# A helical minibinder against a Bacteroidota amino acid aminotransferase

A tyrosine stands on a loop of the target, an amino acid aminotransferase from Bacteroidota, with side chains from two binder helices gathered around it. Beside it lie strands bearing a methionine and several charged residues, and farther along is a short helix. The binder is a helical miniprotein of 94 residues. All structures and binding outcomes here come from prediction, and none has been measured.

Target sequence: MKKLFILLCMTVSSFVASAQSANTFGKEINDKKAIEASALPAKMGDKTEMEAKVSGTVESVCQVKGCWMKVKLDNGETMRVMFKDYGFFVPKDIAGKTVVFEGEAQKKMVPVEHLQHYAKDAGQSKEEIAKITEPKQELTFIADGVLVK

Starting binder: DILRELLEELLRVVEEAEGTWSPEALEEAIMSVMRRMMRRLKRSPGYKPEDERKLNRIFWDIMDMLERMRPSSNRERSFRRLRRELRERIREAA

Predicted structure:
Amino acid sequence: MKKLFILLCMTVSSFVASAQSANTFGKEINDKKAIEASALPAKMGDKTEMEAKVSGTVESVCQVKGCWMKVKLDNGETMRVMFKDYGFFVPKDIAGKTVVFEGEAQKKMVPVEHLQHYAKDAGQSKEEIAKITEPKQELTFIADGVLVK
Amino acid sequence: DILRELLEELLRVVEEAEGTWSPEALEEAIMSVMRRMMRRLKRSPGYKPEDERKLNRIFWDIMDMLERMRPSSNRERSFRRLRRELRERIREAA
């Protein structure tokens, strides 16, 4: 009886360790049916918000506590991914890894005036600032859960 | 309402941090405020999902400005812009 009980405890401990994935954060999700991050703008169309499961490559992570990450889009653009209720974090060392995340995508139009102010603050020349003539769509995402591959 | 209170709290944090805090310390303080206010928002009478989205958009803009503050050459200008942005949003919420 004691030997059998010890064996059951060891198998339970192994099962618990196998069930606790160190690569899943927030709500548990899998990688099934994720769309590519680069396809997200087209999938959204005219919507300003949309629920999605997305796969992409991490460009950078918040170095304070992992409170946000940036995911690569097309043409050197990125999307900031924030976490539901600001209540969970990702590892700070996942830049370059593939992630899957699920939640709500949002987009907004940044007006020319704001883009020019940002460029001026970055030290761009008058000539460079003058080339900024069109507003820019920016994407963000609020993830309920993240899976790091 | 709670969105106005959030904006006023964020403004106080930015004003306290200006000239003395690292960008990292400011980011941590802002995150703490955001978590607290999100909890209050979801418990408030009259809570609507749009209010959560507005709060998330405010956070988005603030984090974007904080990233630009990390180069030391732009810090004072970035603090002024962050204060101006928060004051403007407070006036719009009135």
């Amino acid at each position: 009886m004691k030997k059998l009980f010890i064996l059951l405890c060891m198998t339970v401990s192994s099962f618990v360790a196998s069930a606790q994935s160190a690569n899943t954060f927030g709500k548990e999700i899998n990688d099934k049916k994720a769309i590519e991050a680069s396809a997200l703008p087209a999938k959204m169309g005219d919507k300003t918000e949309m629920e999605a499961k997305v796969s992409g490559t991490v460009e950078s992570v918040c170095q304070v506590k992992g409170c946000w990450m940036k995911v690569k889009l097309d043409n050197g653009e990125t999307m900031r991914v924030m976490f539901k209720d600001y209540g969970f974090f990702v590892p700070k060392d996942i830049a370059g890894k593939t992630v899957v995340f699920e939640g709500e995508a949002q987009k907004k139009m940044v007006p020319v005036e704001h883009l020019q102010h940002y460029a001026k603050d970055a030290g761009q020349s008058k000539e460079e600032i003058a080339k900024i003539t069109e507003p820019k769509q920016e994407l963000t995402f609020i993830a309920d859960g993240v899976l790091v591959k | 309402d709670i969105l106005r209170e959030l904006l006023e709290e964020l403004l106080r944090v930015v004003e306290e941090a200006e000239g003395t805090w690292s960008p990292e310390a400011l980011e941590e303080a802002i995150m703490s405020v955001m978590r607290r206010m999100m909890r209050r928002l979801k418990r408030s009478p009259g809570y609507k999902p749009e209010d959560e989205r507005k709060l998330n958009r405010i956070f988005w803009d603030i984090m974007d400005m904080l990233e630009r503050m990390r180069p030391s050459s732009n810090r004072e200008r970035s603090f002024r812009r962050l204060r101006r942005e928060l004051r403007e949003r407070i006036r719009e919420a009135a």

The tyrosine is the target's Tyr86. Each step alters the running best, at first the starting binder, and is judged against it. Changes always refer to binder residues.

## The loops around Tyr86 and Val64

Step 1 is K42R, in helix 2, and the prediction is that binding goes down. Lys42 rests against the target's Asp85 and forms a salt bridge with it. Arginine keeps the bridge but loses the close fit, while binder Met38 leaves Asp85 and binder Glu52 loses its bridge to target Lys84. The broader guanidinium group may disturb this cluster of charges. Lys42 stays.

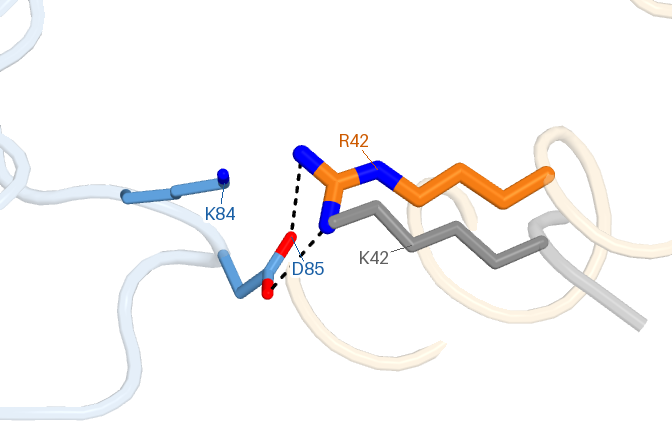
K42R beside target Lys84 and Asp85, with the old side chain in gray, the new one in orange and target residues in blue. The close-ups each come from a single predicted structure, whose polar contacts are dashed; the text goes by what most predictions agree on, which may be fewer bonds.

In step 2, the M31H variant is predicted to bind the target better. Met31, in helix 2, lies against the target's Cys67 and Tyr86; histidine keeps both and also reaches Phe89. A flat, partly polar ring plausibly suits this aromatic corner better than a flexible chain. M31H is carried forward.

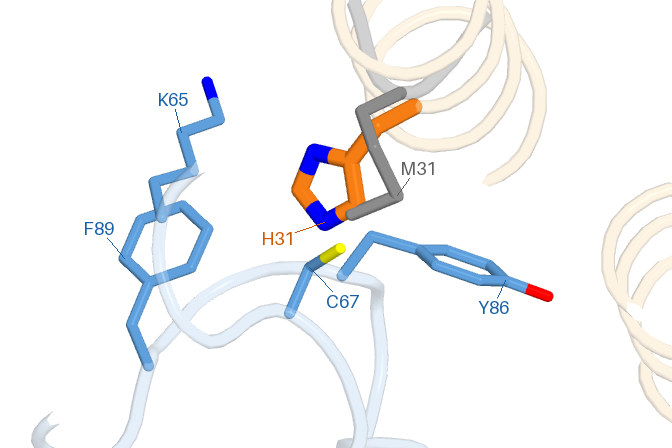
M31H with target Lys65, Cys67, Tyr86 and Phe89.

Step 3 combines E27V, R57T, R68M and R77H, and predicted affinity falls sharply. Valine cannot make Glu27's hydrogen bond to the target's Trp68, and Thr57 gives up the arginine's bond to the backbone of target Lys107. Met68 still meets target Tyr118, and His77 gains a bond to target Asp121. The lost hydrogen bonds are suspects, but the blame cannot be apportioned. The set is dropped.

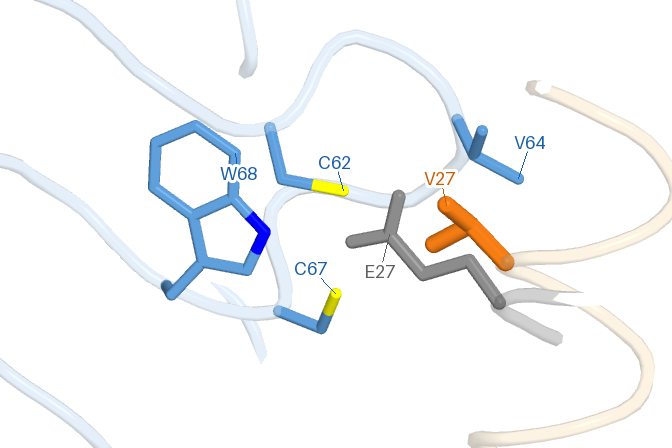
E27V with target Cys62, Val64, Cys67 and Trp68.

The expected effect of E24V, step 4, is that binding gets neither stronger nor weaker. Glutamate and valine both touch the target's Val64 from helix 2, so a greasier side chain appears to add little here. Glu24 stays.

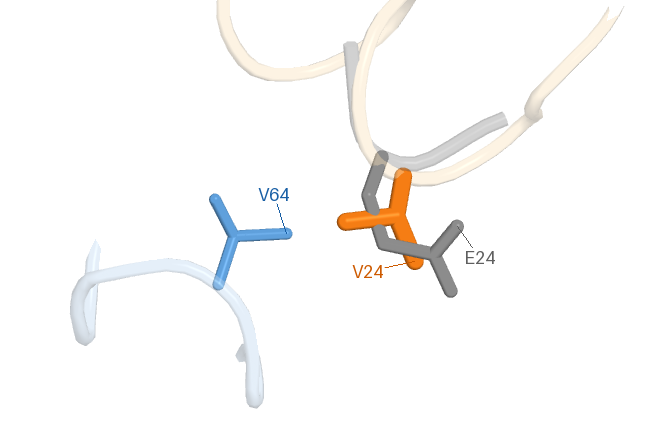
E24V next to target Val64.

## The strands and their neighboring loops

Step 5 tests R57T alone, and the variant is predicted to bind less avidly than the running best. In helix 3, Arg57 reaches the backbone of the target's Lys107 with a hydrogen bond. The much shorter threonine merely leans on target Lys108, apparently a poor exchange. Arg57 is kept.

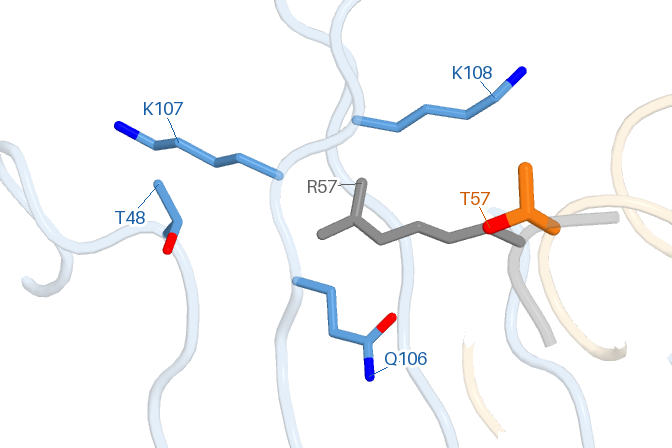
R57T with target Thr48, Gln106, Lys107 and Lys108.

With E67R, step 6, the binder is predicted to underperform the running best by a wide margin. Glu67, in helix 3, forms salt bridges with the target's Lys70 and Arg80. The variant cannot be placed reliably, so its contacts are unknown, but putting a positive charge before two others would be expected to turn attraction into repulsion. Glu67 stays.

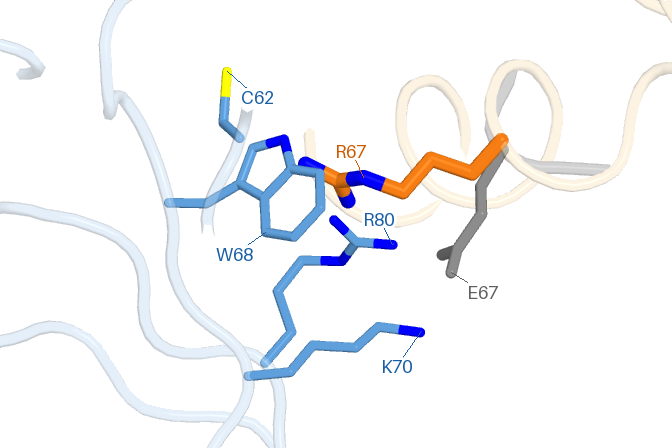
E67R, laid onto the earlier design's pose, with target Cys62, Trp68, Lys70 and Arg80.

Step 7 brings H31I, K42A, R57D and R70H, and predicted binding is far down. Ile31 keeps the target's Cys67 but loses Tyr86 and Phe89. Ala42 forfeits the bridge to target Asp85, and Asp57 the bond to the target's Lys107 backbone. Position 70 has no lasting contact in either form. Any of these losses could contribute, and the set is discarded.

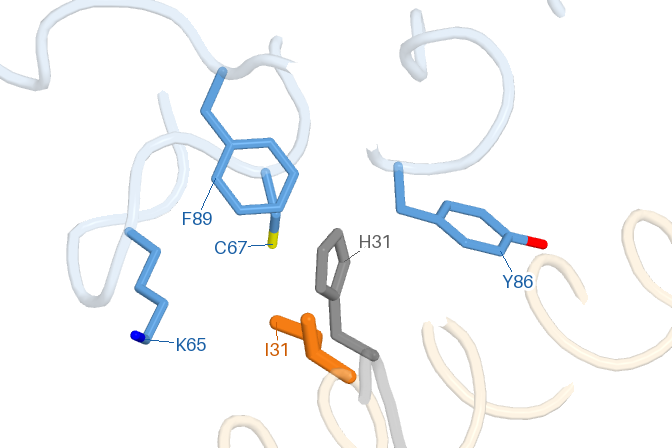
H31I with target Lys65, Cys67, Tyr86 and Phe89.

## The Trp68 and Tyr86 side of the site

In step 8, the E27W variant is expected to bind the target worse. Glu27 touches the target's Val64 and accepts a hydrogen bond from its Trp68. Tryptophan lies against Trp68 but gives up both interactions. Since valine also lost that bond in step 3, a hydrogen-bond acceptor seems more useful here than nonpolar surface. Glu27 is retained.

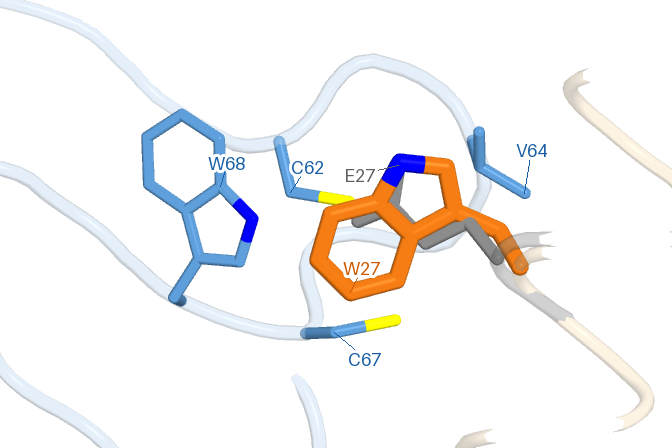
E27W with target Cys62, Val64, Cys67 and Trp68.

For E24Q, step 9, predicted affinity stays level. Glutamine touches the target's Val64 just as glutamate does. Together with E24V, this suggests that the charge at position 24 matters little. The running best is unchanged.

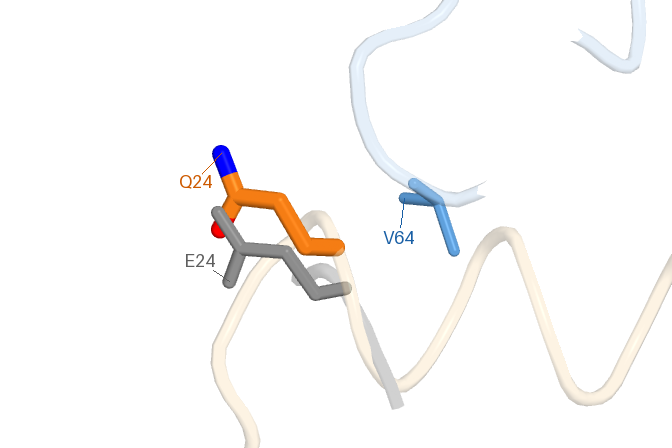
E24Q next to target Val64.

The computed effect of R35Y, step 10, is that binding gets weaker. Arg35, in helix 2, lies along the target's Tyr86; tyrosine does so too and adds Gly87. The contacts do not explain the decline, though they show that touching more of the target is no guarantee of improvement. Arg35 stays.

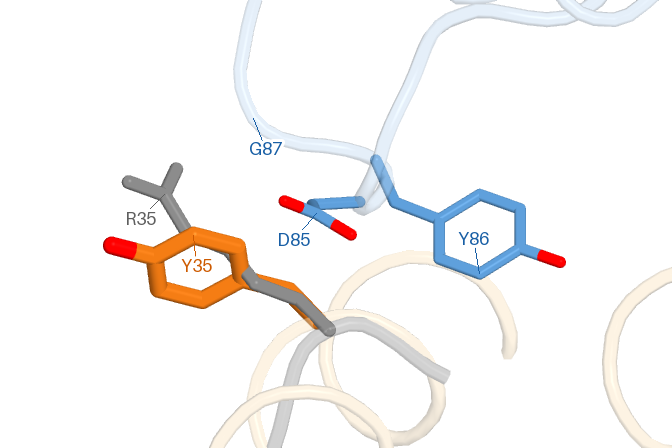
R35Y with target Asp85, Tyr86 and Gly87.

## Helix 3 across the strands

Step 11 is E52W, a variant expected to bind far less avidly than the running best. Glu52 forms a salt bridge with the target's Lys84, despite the nearby negative charge of Asp85. No trustworthy arrangement emerges for the variant. Tryptophan removes the pairing charge and adds considerable bulk, and either could be responsible. Glu52 is kept.

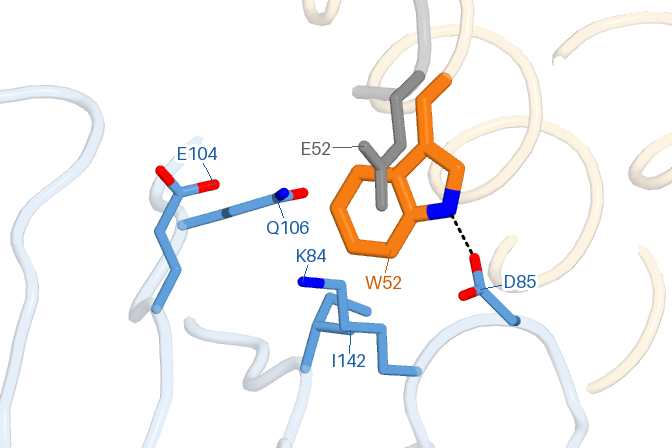
E52W with target Lys84, Asp85, Glu104, Gln106 and Ile142.

With W60S, step 12, the binder is predicted to outperform the running best. Trp60 spreads over the target's Met82, Lys108, Glu138, Leu139 and Thr140. Serine keeps contact with Met82 and makes a hydrogen bond to Lys108. Meanwhile binder Asp64 gains a salt bridge to Lys108, and binder Phe59 reaches target Trp68. The indole may have been obstructing a largely polar surface, where a small hydroxyl lets neighboring charges pair. W60S is carried forward.

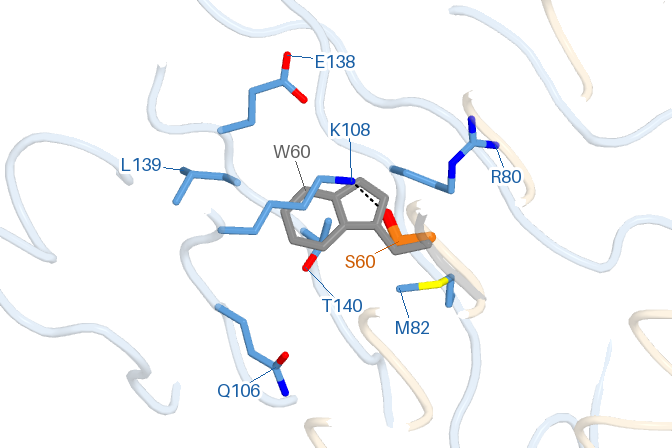
W60S with target Arg80, Met82, Lys108, Glu138 and Thr140.

Step 13 joins F59E, D61E, D64E and R68V, and predicted binding drops steeply. In the running best, Phe59 nestles among the target's Trp68, Met82 and Tyr86. Asp61 pairs with target Lys108, Asp64 with target Arg80 and Lys108, and Arg68 rests on target Tyr118. The variant's position on the target is uncertain. A charge in the phenylalanine's nonpolar niche is a plausible cause, though it is not tested alone. All four changes are dropped.

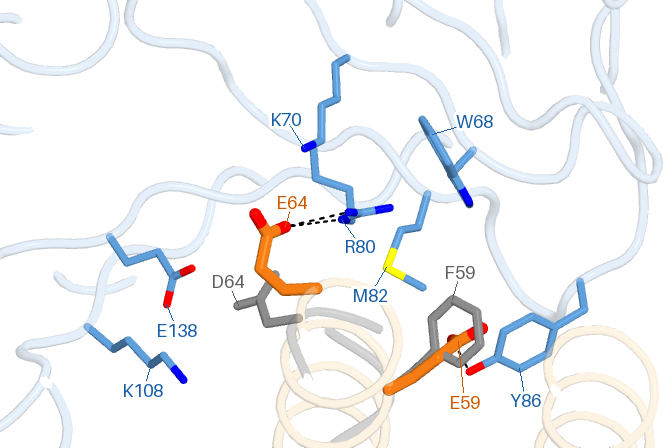
D64E and F59E with target Trp68, Arg80, Met82, Tyr86 and Lys108.

## The target helix from Glu113 to Asp121

In step 14, the R81F variant is predicted to bind about equally well. Arg81, in helix 4, touches the target's His117 and forms a salt bridge with its Asp121. Phenylalanine trades that bridge for contact with the rings of His114 and Tyr118, keeping His117, while binder Arg84 pairs with target Glu113. Gains and losses seem to cancel, and the change is not adopted here.

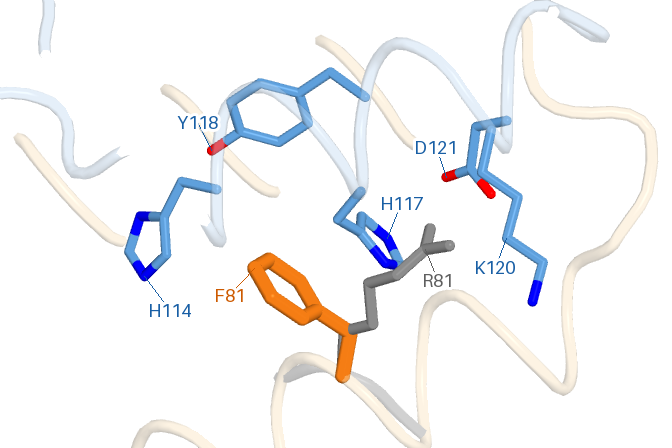
R81F with target His114, His117, Tyr118, Lys120 and Asp121.

Step 15 combines M65A, E67D, R68S and R81F, and predicted affinity rises. Ala65, like the methionine, only grazes the target's Tyr118. Asp67 preserves the bridges to target Lys70 and Arg80. Ser68 keeps contact with Tyr118 and adds a hydrogen bond to target Asp121, as does the binder's unchanged Ser72. Phe81 lies against target His114 and His117, and binder Arg84 again pairs with target Glu113.

Shorter side chains on helix 3 may let the target helix settle closer, with serines replacing Arg81 as partners for Asp121. R81F alone made no clear difference, so the gain appears to need at least one of its companions. All four are carried forward.

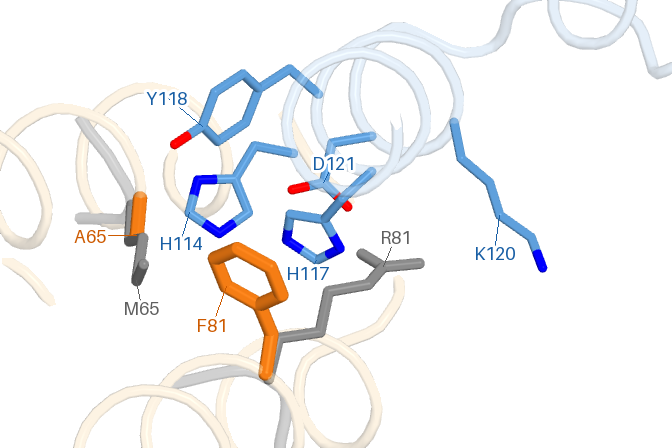
R81F and M65A with target His114, His117, Tyr118, Lys120 and Asp121.

## The surface around Met82

The expected effect of N56Y, step 16, is that binding holds steady. Asn56, in helix 3, makes a hydrogen bond to the target's Tyr86 and touches its Ile142. Tyrosine bonds to the backbone of target Asp85 instead, and contacts Met82, Tyr86 and Ile142. The ring evidently fits but brings no net benefit, so Asn56 stays.

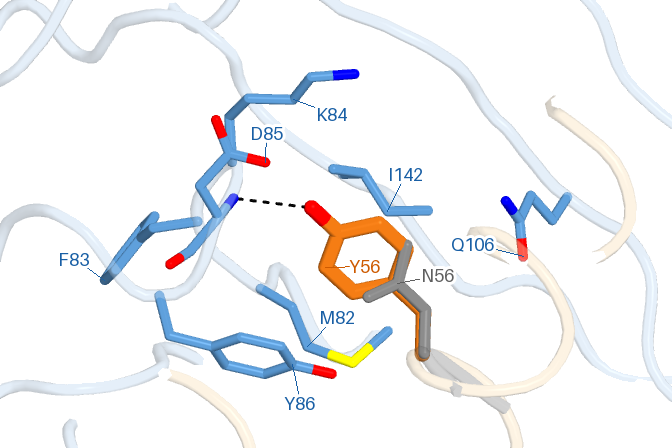
N56Y with target Met82, Asp85, Tyr86 and Ile142.

Step 17 makes E28Y, S60Y, M69N and R77N, giving a variant predicted to bind much less avidly than the running best. Tyr28 loses the glutamate's salt bridge to the target's Lys65, and Asn77 loses the arginine's bridge to target Asp121. Tyr60 covers target Arg80, Met82, Lys108 and Thr140 but lacks the serine's hydrogen bond. Asn69 gains a bond to the target's own Ser60, while binder Ser68 lets go of target Tyr118 and Asp121. Renewed bulk at binder position 60 fits the lesson of W60S, but the lost bridges could matter as much. The set is dropped.

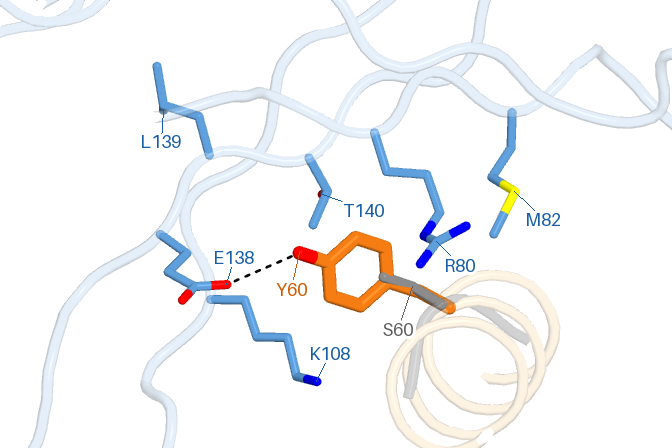
S60Y with target Arg80, Met82, Lys108, Glu138 and Thr140.

With M38Y, K42R, F59W and S78H, step 18, the binder is predicted to fall far behind the running best. Tyr38 and Trp59 keep their predecessors' partners around the target's Tyr86, Arg42 still pairs with target Asp85, and His78 bonds to target Asp121. However, binder Asn56 loses its bond to Tyr86, and binder Ser72 loses Asp121. Larger side chains may be displacing these polar contacts. K42R was already unfavorable alone, and the others' shares are unknown. None is kept.

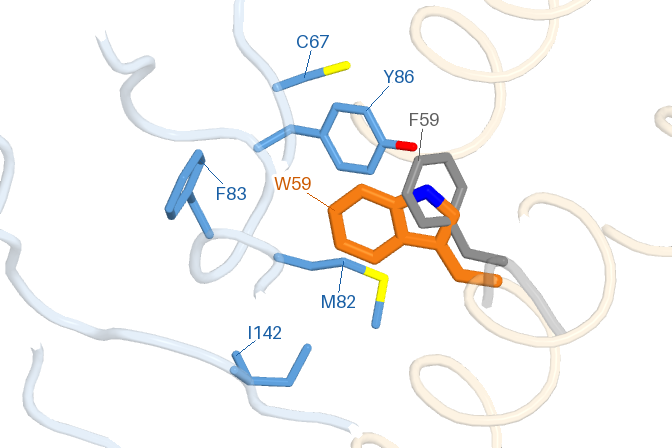
F59W with target Cys67, Met82, Phe83, Tyr86 and Ile142.

## What the target asks of a binder

The best design overall comes from step 15 and carries M31H, W60S, M65A, E67D, R68S and R81F. It is predicted to bind far better than the starting binder, with a confidently modelled interface.

Final binder: DILRELLEELLRVVEEAEGTWSPEALEEAIHSVMRRMMRRLKRSPGYKPEDERKLNRIFSDIMDALDSMRPSSNRERSFRFLRRELRERIREAA

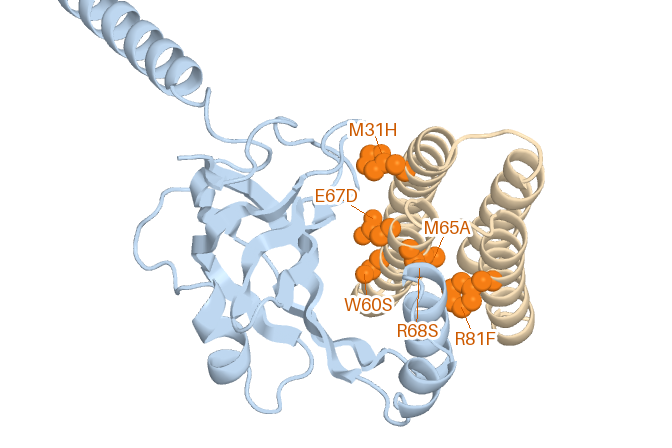
The whole final complex, with the target in pale blue, the binder in pale orange and side chains that differ from the start as orange spheres.

Around the target's Tyr86, the predictions favor a close collar of binder side chains: His31, Met34, Arg35, Met38, Asn56 and Phe59. Histidine at 31 reaches target Phe89, and Phe59 supplies a nonpolar face for target Met82. Position 56 tolerates tyrosine, and position 24, at the rim, accepts glutamate, glutamine or valine.

Beyond that collar, they favor matched polar partners. The binder needs an acid at 67 for target Lys70 and Arg80, and does best with Glu52 for Lys84, Lys42 for Asp85, Glu27 for Trp68 and Arg57 for the Lys107 backbone. A small hydroxyl side chain at 60 leaves target Lys108 accessible to binder Asp61 and Asp64. At the target helix, binder Ser68, Ser72 and Arg77 attend to Asp121 while Phe81 meets the histidines, an arrangement supported only as a combination.

The predictions argue against a positive charge at binder position 67, arginine at 42, shortening Arg57, and large aromatic rings at 27, 35, 52 or 60. On this surface they generally favor a well-placed hydrogen bond or salt bridge over added bulk.